The target is Dipeptidase E from Actinomycetes: MNGRVFLAGGGGPEDSQPLDVEFARAVGGGPLSYWPVAMEPDRHAECQAWIHQVFDPLGVRDIRMWTGEEELSLPDYRGIYIGGGNTYRLLSLVRRWGLLEPLRAYVAAGGVVLGGSAGAALLGADINTVAHLDRNDVKLTETGGADLAAGHGIFVHHRDSDLPREMVWAATYHRPVLALTERANVIVSGNAVTAVGPEPALVVTPGGRRKLAPGTTSYAGSPA

The starting binder is a nanobody, numbered sequentially along its chain: QVQLQESGGGLVQPGGSLRLSCAASGFTFSKYFMYWVRQAPEKGLEWVSTISPDDGSTYYKDSVKGRFTVSRDNAKNTLYLQMNSLKPEDAAQYYCARPRKRSFSGFYRGQGTQVTVSS

In silico complex, binder last:
């Protein structure tokens, strides 16, 4: 059975509850590997409190923070949560620790990963989808992501005004786009993309966009 | 602007009770999960309790379950925490909180209110 990749468009817990419930169900009591490293270290204590506020009520209480300062063995965990913040900072640390290929192997072996905002972008084809949102202060030049979202680039915090940018991106990089509002959430398994709501997800190509209504599944390579 | 103001803290003997209040403004209070968190000196922030906007379901850290009760009055935009059977380890600055978007992984909170449990 393929692993599952949970992608959040960047809202709060009230905007992603169906996704968070399904993820918590898969993780059980943990251990959950939590990556707050898209945030600066002085924010990590607050991030730890935040992740417990969201997941302790859902029964995921064994949450172990990865600070980006130690080696990490992914198979030890029942799930991975990759937090929001600056996506260039996130990818620079993930690359420094050589975690992209282990992350792909983890999902291929049946693992589950949730990406929230920056984490969602990381799980896509390339984090250059966030260039209009995040500053590249770490001056990262290699921006390829984990590519665990059925070939899609992931645009988070989507607004209708972003559609031209998303269509240009899809044309430039020859990849479809999953565009997620702050209330849009999806689960990807293999080539299957399931919208879990509450708002529709968008699949964007150079030729246009289509809505993926909550509760429906689209398969990568399917005709619009 | 999101504003939260906690009150009701104080000094209490072990086994005593306190009722905390949190006045909220600047957002549609009834639409949000609301949280109580606490911080003891030289410790990180610790989740205490959550109340759902939808059905009013409540959730508690294991160490306070059965002793603390969270509630809300949506007409008054007010969150409450009834704390009974207080223990020295409950002494902390208490904050009510509304989680921010996961892109920031933080929360709005007020100035907090101090709970002291003296032996």
């Amino acid at each position: 059975m393929n692993g599952r990749v949970f992608l959040a468009g960047g809202g709060g817990p009230e905007d992603s509850q169906p996704l968070d419930v399904e993820f918590a169900r898969a993780v059980g009591g943990g251990p959950l590997s939590y990556w707050p490293v898209a945030m600066e270290p002085d924010r990590h204590a607050e991030c730890q409190a935040w992740i417990h506020q969201v997941f302790d009520p859902l029964g995921v209480r064994d949450i172990r923070m990865w600070t980006g300062e130690e080696e990490l063995s992914l198979p030890d965990y029942r799930g991975i949560y990759i937090g929001g913040g600056n996506t260039y900072r996130l990818l620079s640390l993930v690359r420094r620790w050589g975690l992209l290929e282990p992350l792909r192997a983890y999902v291929a072996a049946g693992g589950v990963v949730l990406g929230g905002s920056a984490g969602a972008a990381l799980l896509g084809a390339d984090i250059n989808t966030v260039a209009h949102l995040d500053r590249n202060d770490v001056k990262l030049t290699e921006t390829g992501g984990a590519d665990l979202a059925a070939g899609h680039g992931i645009f988070v915090h989507h607004r209708d005004s972003d559609l031209p940018r998303e269509m240009v991106w899809a044309a430039t990089y020859h990849r479809p786009v999953l565009a997620l509002t702050e209330r849009a959430n999806v689960i990807v398994s293999g080539n299957a993309v399931t919208a879990v709501g509450p708002e529709p997800a968008l699949v964007v190509t150079p030729g246009g966009r289509r809505k993926l209504a909550p509760g429906t599944t689209s398969y990568a390579g399917s005709p619009a | 602007q999101v504003q939260l103001q906690e009150s009701g803290g104080g000094l209490v003997q072990p086994g005593g009770s306190l009722r905390l209040s949190c006045a909220a403004s600047g957002f549609t209070f009834s639409k949000y999960f609301m949280y109580w968190v606490r911080q003891a000196p030289e410790k990180g922030l610790e989740w205490v309790s959550t109340i759902s906007p939808d059905d009013g379901s409540t959730y508690y850290k294991d160490s306070v379950k059965g002793r603390f009760t969270v509630s809300r009055d949506n007409a008054k935009n007010t969150l409450y925490l009834q704390m009974n059977s207080l223990k020295p380890e409950d002494a902390a600055q208490y904050y009510c909180a509304r989680p921010r978007k996961r892109s920031f992984s933080g929360f709005y909170r007020g100035q907090g209110t101090q709970v002291t449990v003296s032996s």

Every structure and outcome here is computed from a predicted interface rather than measured.

Is the binder weaker or stronger with Y32K+P99W+R102N? Far weaker, by prediction, so the starting design remains the baseline. There, binder Y32 and P99 rest on target E14 and P13, while R102 in CDR3 forms a salt bridge with target D20 and hydrogen bonds with S16, Y81 and the backbone of G11 and G84. The variant cannot be placed reliably. Short, neutral asparagine probably cannot span that network, though any of the three changes may contribute.

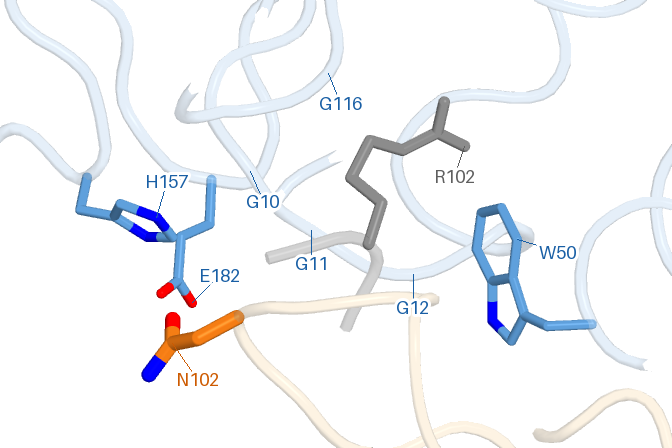
R102N laid onto the baseline pose near target G10, G11 and W50, with the old side chain gray, the new one orange and target residues blue. Each close-up shows one of several predicted models, with close polar atoms joined by dashes; the text follows the consensus of the predictions, so the two can differ.

How would you characterise the outcome of F33L+F107E? Predicted binding is severely impaired. In the baseline, binder F33 lies against target E14 and Q17, and binder F107 against the target's helical E46, A49 and Q53. No convincing pose emerges afterward. A glutamate beside target E46 plausibly trades packing for repulsion, but its effect is not separated from the leucine's.

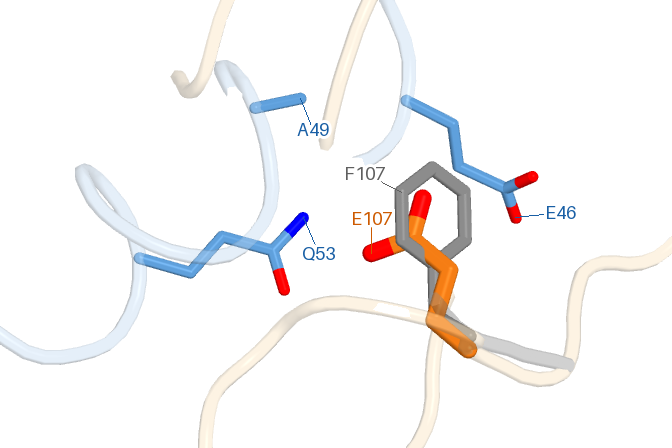
F107E laid onto the baseline pose beside target E46, A49 and Q53.

True or false: K101R+S105F+G106V changes binding very little? False; modelled binding deteriorates sharply, and the pose becomes uncertain. Beforehand, binder K101 pairs with target E182, binder S105 sits against target C47 and W50, and binder G106 grazes target R43, E46 and W50. All three replacements are larger, so crowding of CDR3 is a reasonable guess.

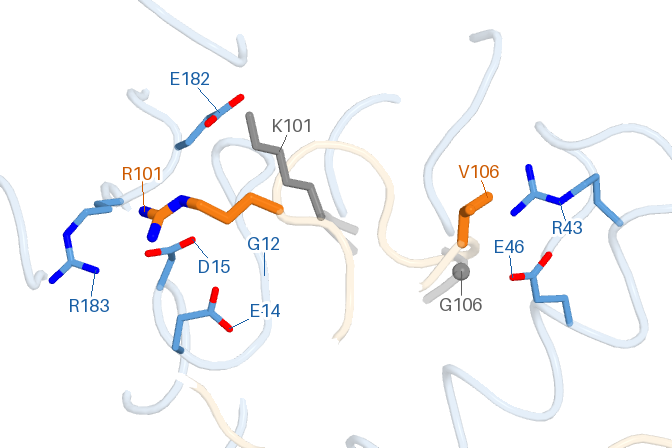
K101R and G106V laid onto the baseline pose near target R43, E46 and E182.

Would F33P be a step backward? No, a predicted step forward, and it joins the baseline. Proline at this CDR1 position only brushes target E14, where phenylalanine packs on both E14 and Q17, but the binder's framework W47 gains contact with target H52. Perhaps the compact, rigid residue lets the binder settle better against the target helix.

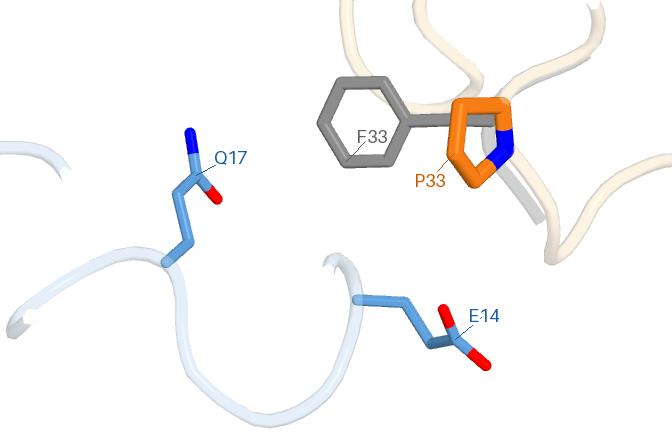
F33P beside target E14 and Q17.

What verdict would you give Y35H+F104D? Highly favourable; computed binding goes up greatly, and both changes carry forward. Binder H35 keeps the tyrosine's packing on target Q53 and adds a hydrogen bond to it. Binder D104 gives up packing on target M39, but keeps a backbone hydrogen bond to target R43 and adds a salt bridge with it. Binder F107 also gains packing on target A49, W50 and Q53. The new charge pair is an attractive explanation, although neither change is tested alone.

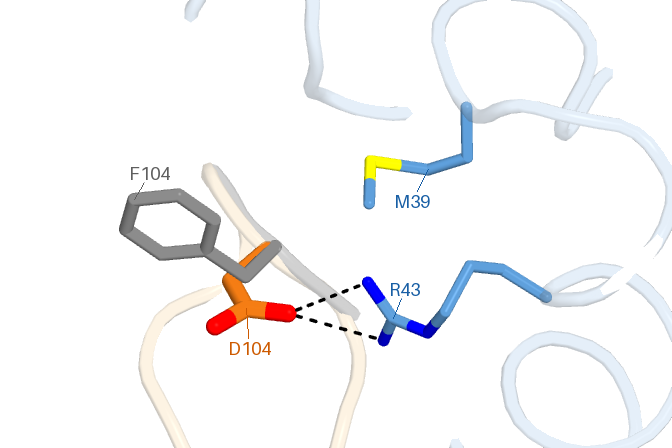
F104D beside target M39 and R43.

Does K101Y+S103L make the binder weaker or stronger? Much weaker, the prediction says. In the baseline, binder K101 lies along target G11 and G12 and pairs with E182, while binder S103 bonds backbone to backbone with target G85. The variant finds no dependable pose. Tyrosine lacks the positive charge, and leucine may be too bulky for so close an approach.

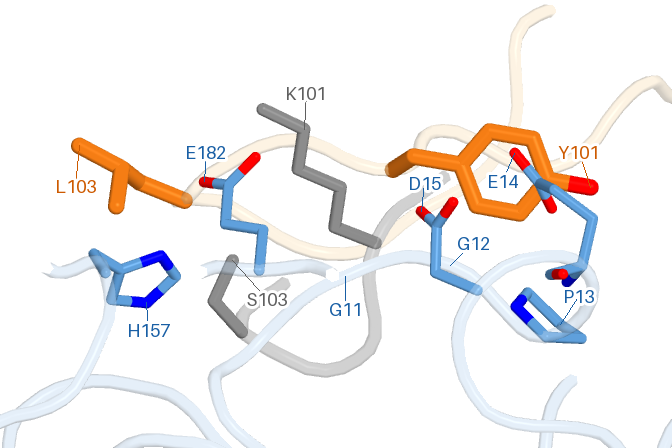
K101Y and S103L laid onto the baseline pose near target G11, G12, H157 and E182.

How does binding fare with K101R+S103D+G106S? It is badly impaired in the model. The baseline's links from binder K101 to target E182 and from binder S103 to target G85 can no longer be traced, because the placement is unreliable. Arginine preserves the charge at 101, so the trouble may lie in its shape, the new acid at 103 or the loss of glycine's flexibility.

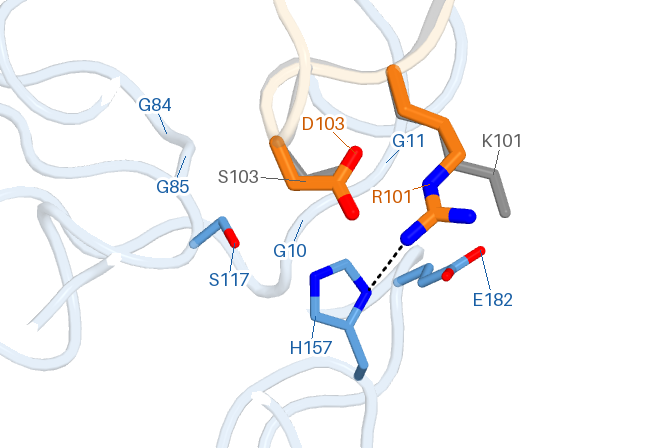
K101R and S103D near target G85, S117, H157 and E182.

True or false: D104Y+G106F leaves binding about where it is? False; predicted binding falls steeply, with no trustworthy pose. Tyrosine cannot supply the salt bridge that binder D104 makes with target R43, and phenylalanine puts a ring where binder G106 only skims the target. Either could be responsible.

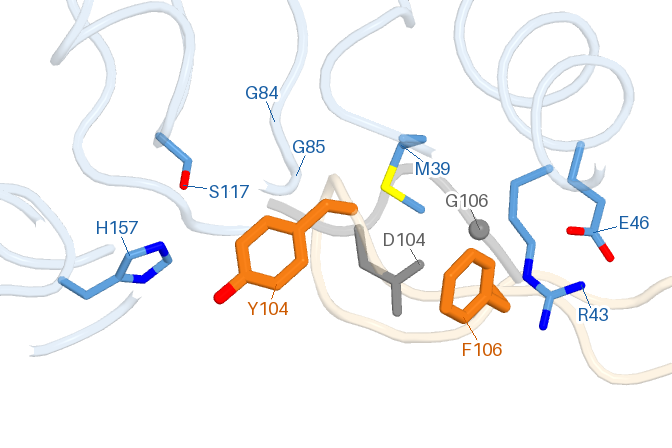
D104Y and G106F near target M39, R43 and E46.

Would R102F set this binder back? Yes, expected binding worsens drastically, and here a single change is responsible. Binder R102 packs against target A8, G10, W50 and G116 while engaging the polar S16, D20 and Y81. With phenylalanine, no clear binding position remains. A ring offers packing but neither charge nor hydrogen bond donors, which suggests that this site needs arginine's polar tip.

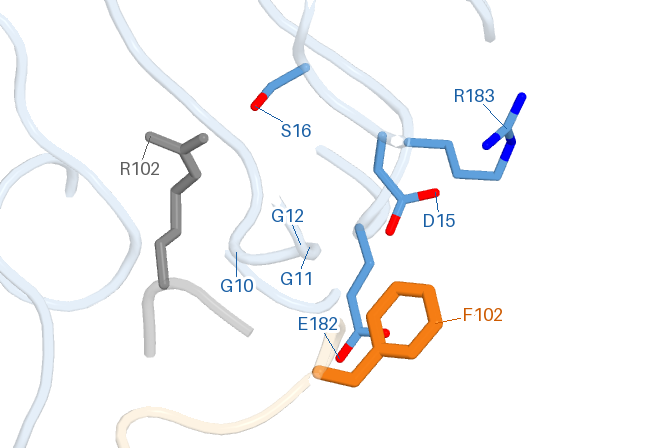
R102F laid onto the baseline pose near target G10, G11 and S16.

What is your verdict on Y32R+P99S+S105D? Favourable; predicted binding goes up, and this becomes the baseline. Binder R32 replaces packing on target E14 with a salt bridge. Binder S99 still rests on target P13 and now hydrogen bonds to Q53, which proline only packs against. Binder D105 keeps contact with target C47 and W50, adds G83, and hydrogen bonds to Y34 and the backbone of G84. Together these gains seem to outweigh the losses: binder R100 drops its backbone bond to target W50, and binder R102 loses packing on target A8 and its side chain's bond to G11.

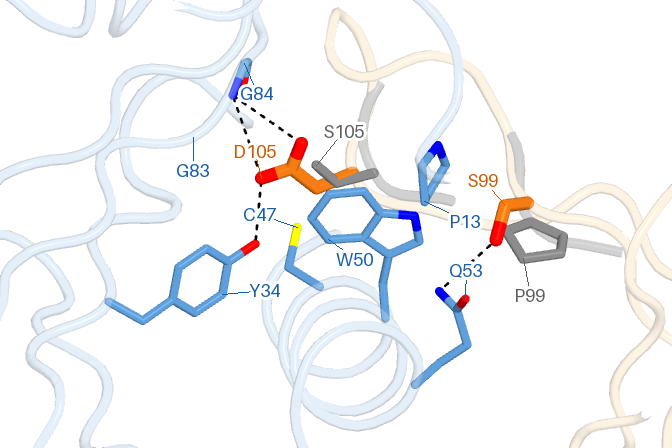
S105D and P99S among target P13, Y34, W50, Q53 and G84.

Weaker or stronger with K101L+G106S? Far weaker, as computed. The pose shifts, and neither new residue holds a lasting contact with the target. The salt bridge from binder 101 to target E182 disappears, as do the contacts of binder P33, D62 and R102 with target E14, R61 and G84, respectively. Losing either the lysine's charge or the glycine's freedom may unsettle the wider interface.

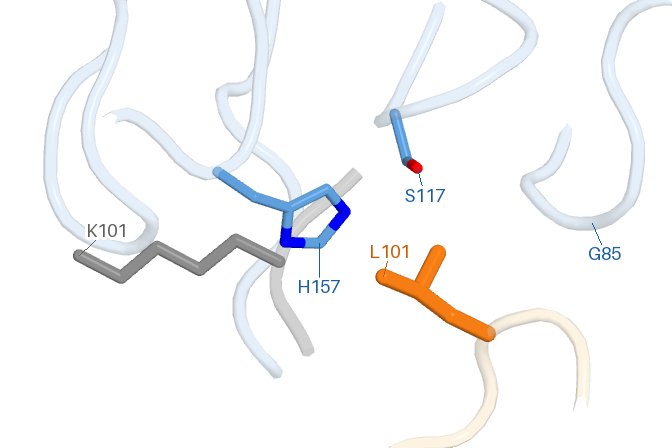
K101L near target G85, S117 and H157, with the baseline binder laid onto the new pose.

How would you describe the effect of G106F alone? Modelled binding is heavily impaired. Binder G106 scarcely meets target R43, E46 and W50, yet with phenylalanine there the complex has no credible pose. A residue can matter with little contact: glycine probably leaves room beside the target helix, or permits a backbone turn that CDR3 needs.

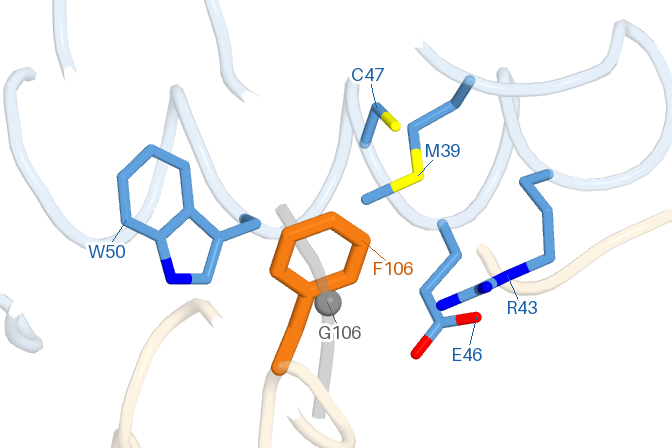
G106F beside target R43, E46 and W50.

True or false: H35Y+S103D+D105G makes little difference? False; binding is predicted to deteriorate greatly. Binder Y35 both packs on and hydrogen bonds to target Q53, so that bond is not unique to histidine. Binder D103 exchanges the backbone bond with target G85 for hydrogen bonds to S117 and H157. Binder G105 loses the aspartate's whole network, making only a backbone bond to target R43, and binder D104 loses its salt bridge. The new bonds apparently fail to repay these CDR3 losses.

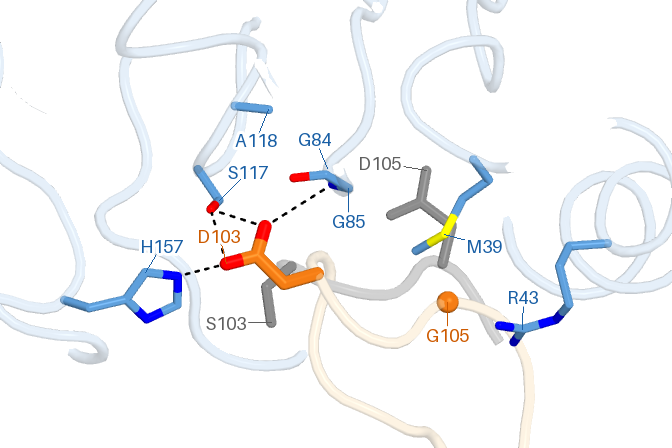
S103D and D105G near target R43, G85, S117 and H157.

Would P33A+F107M be a step backward? Yes, predicted binding worsens, and the baseline stands. Binder A33 makes a backbone hydrogen bond to target E14 in place of proline's packing. Binder M107 still lies on target A49 and W50, but packs on E46 instead of Q53. Despite some new contacts elsewhere, binder D104 again loses its salt bridge with target R43. That loss, or the missing aromatic ring, may explain the decline, though the two changes cannot be disentangled.

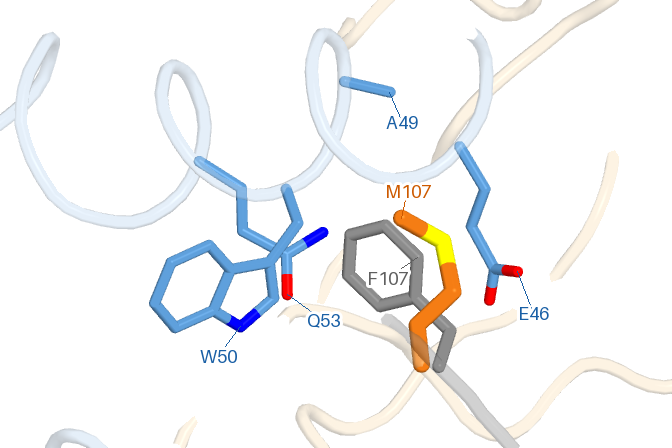
F107M beside target E46, A49, W50 and Q53.

The best design across these rounds carries Y32R+F33P+Y35H+P99S+F104D+S105D, has a confidently modelled interface and is predicted to bind far better than the start: QVQLQESGGGLVQPGGSLRLSCAASGFTFSKRPMHWVRQAPEKGLEWVSTISPDDGSTYYKDSVKGRFTVSRDNAKNTLYLQMNSLKPEDAAQYYCARSRKRSDDGFYRGQGTQVTVSS

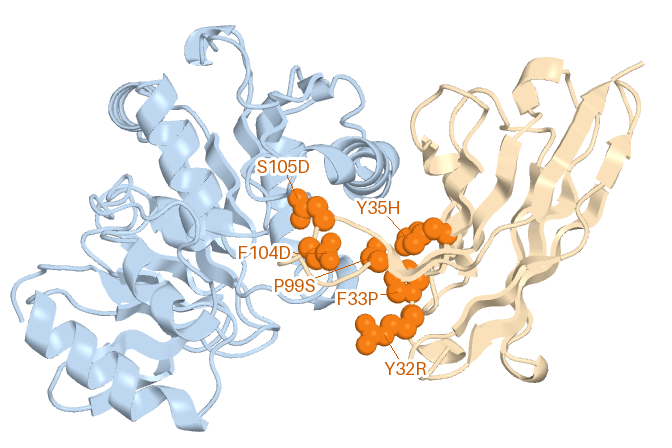
The whole final complex, with the target pale blue, the binder pale orange and side chains that differ from the start as orange spheres.

So what does this target want? The predictions favour a CDR3 built around arginine at 102, which engages target D20, S16, Y81 and the glycine-rich loops, with glycine kept at 106. Single changes support both, as they do proline at 33. On the less direct evidence of combined changes, they favour lysine at 101 for target E182, serine at 103 beside target G85, aspartate at 104 for target R43, aspartate at 105 for target Y34 and G84, and phenylalanine at 107 against the target helix. Around that core, they favour arginine at 32 for target E14, and histidine at 35 and serine at 99 for target Q53, with the binder's framework L45, W47 and Y59 providing packing and D62 pairing with target R61. They argue against bulk at 106, an uncharged residue at 102, and combinations that enlarge 103 or give up the salt bridges at 101 and 104.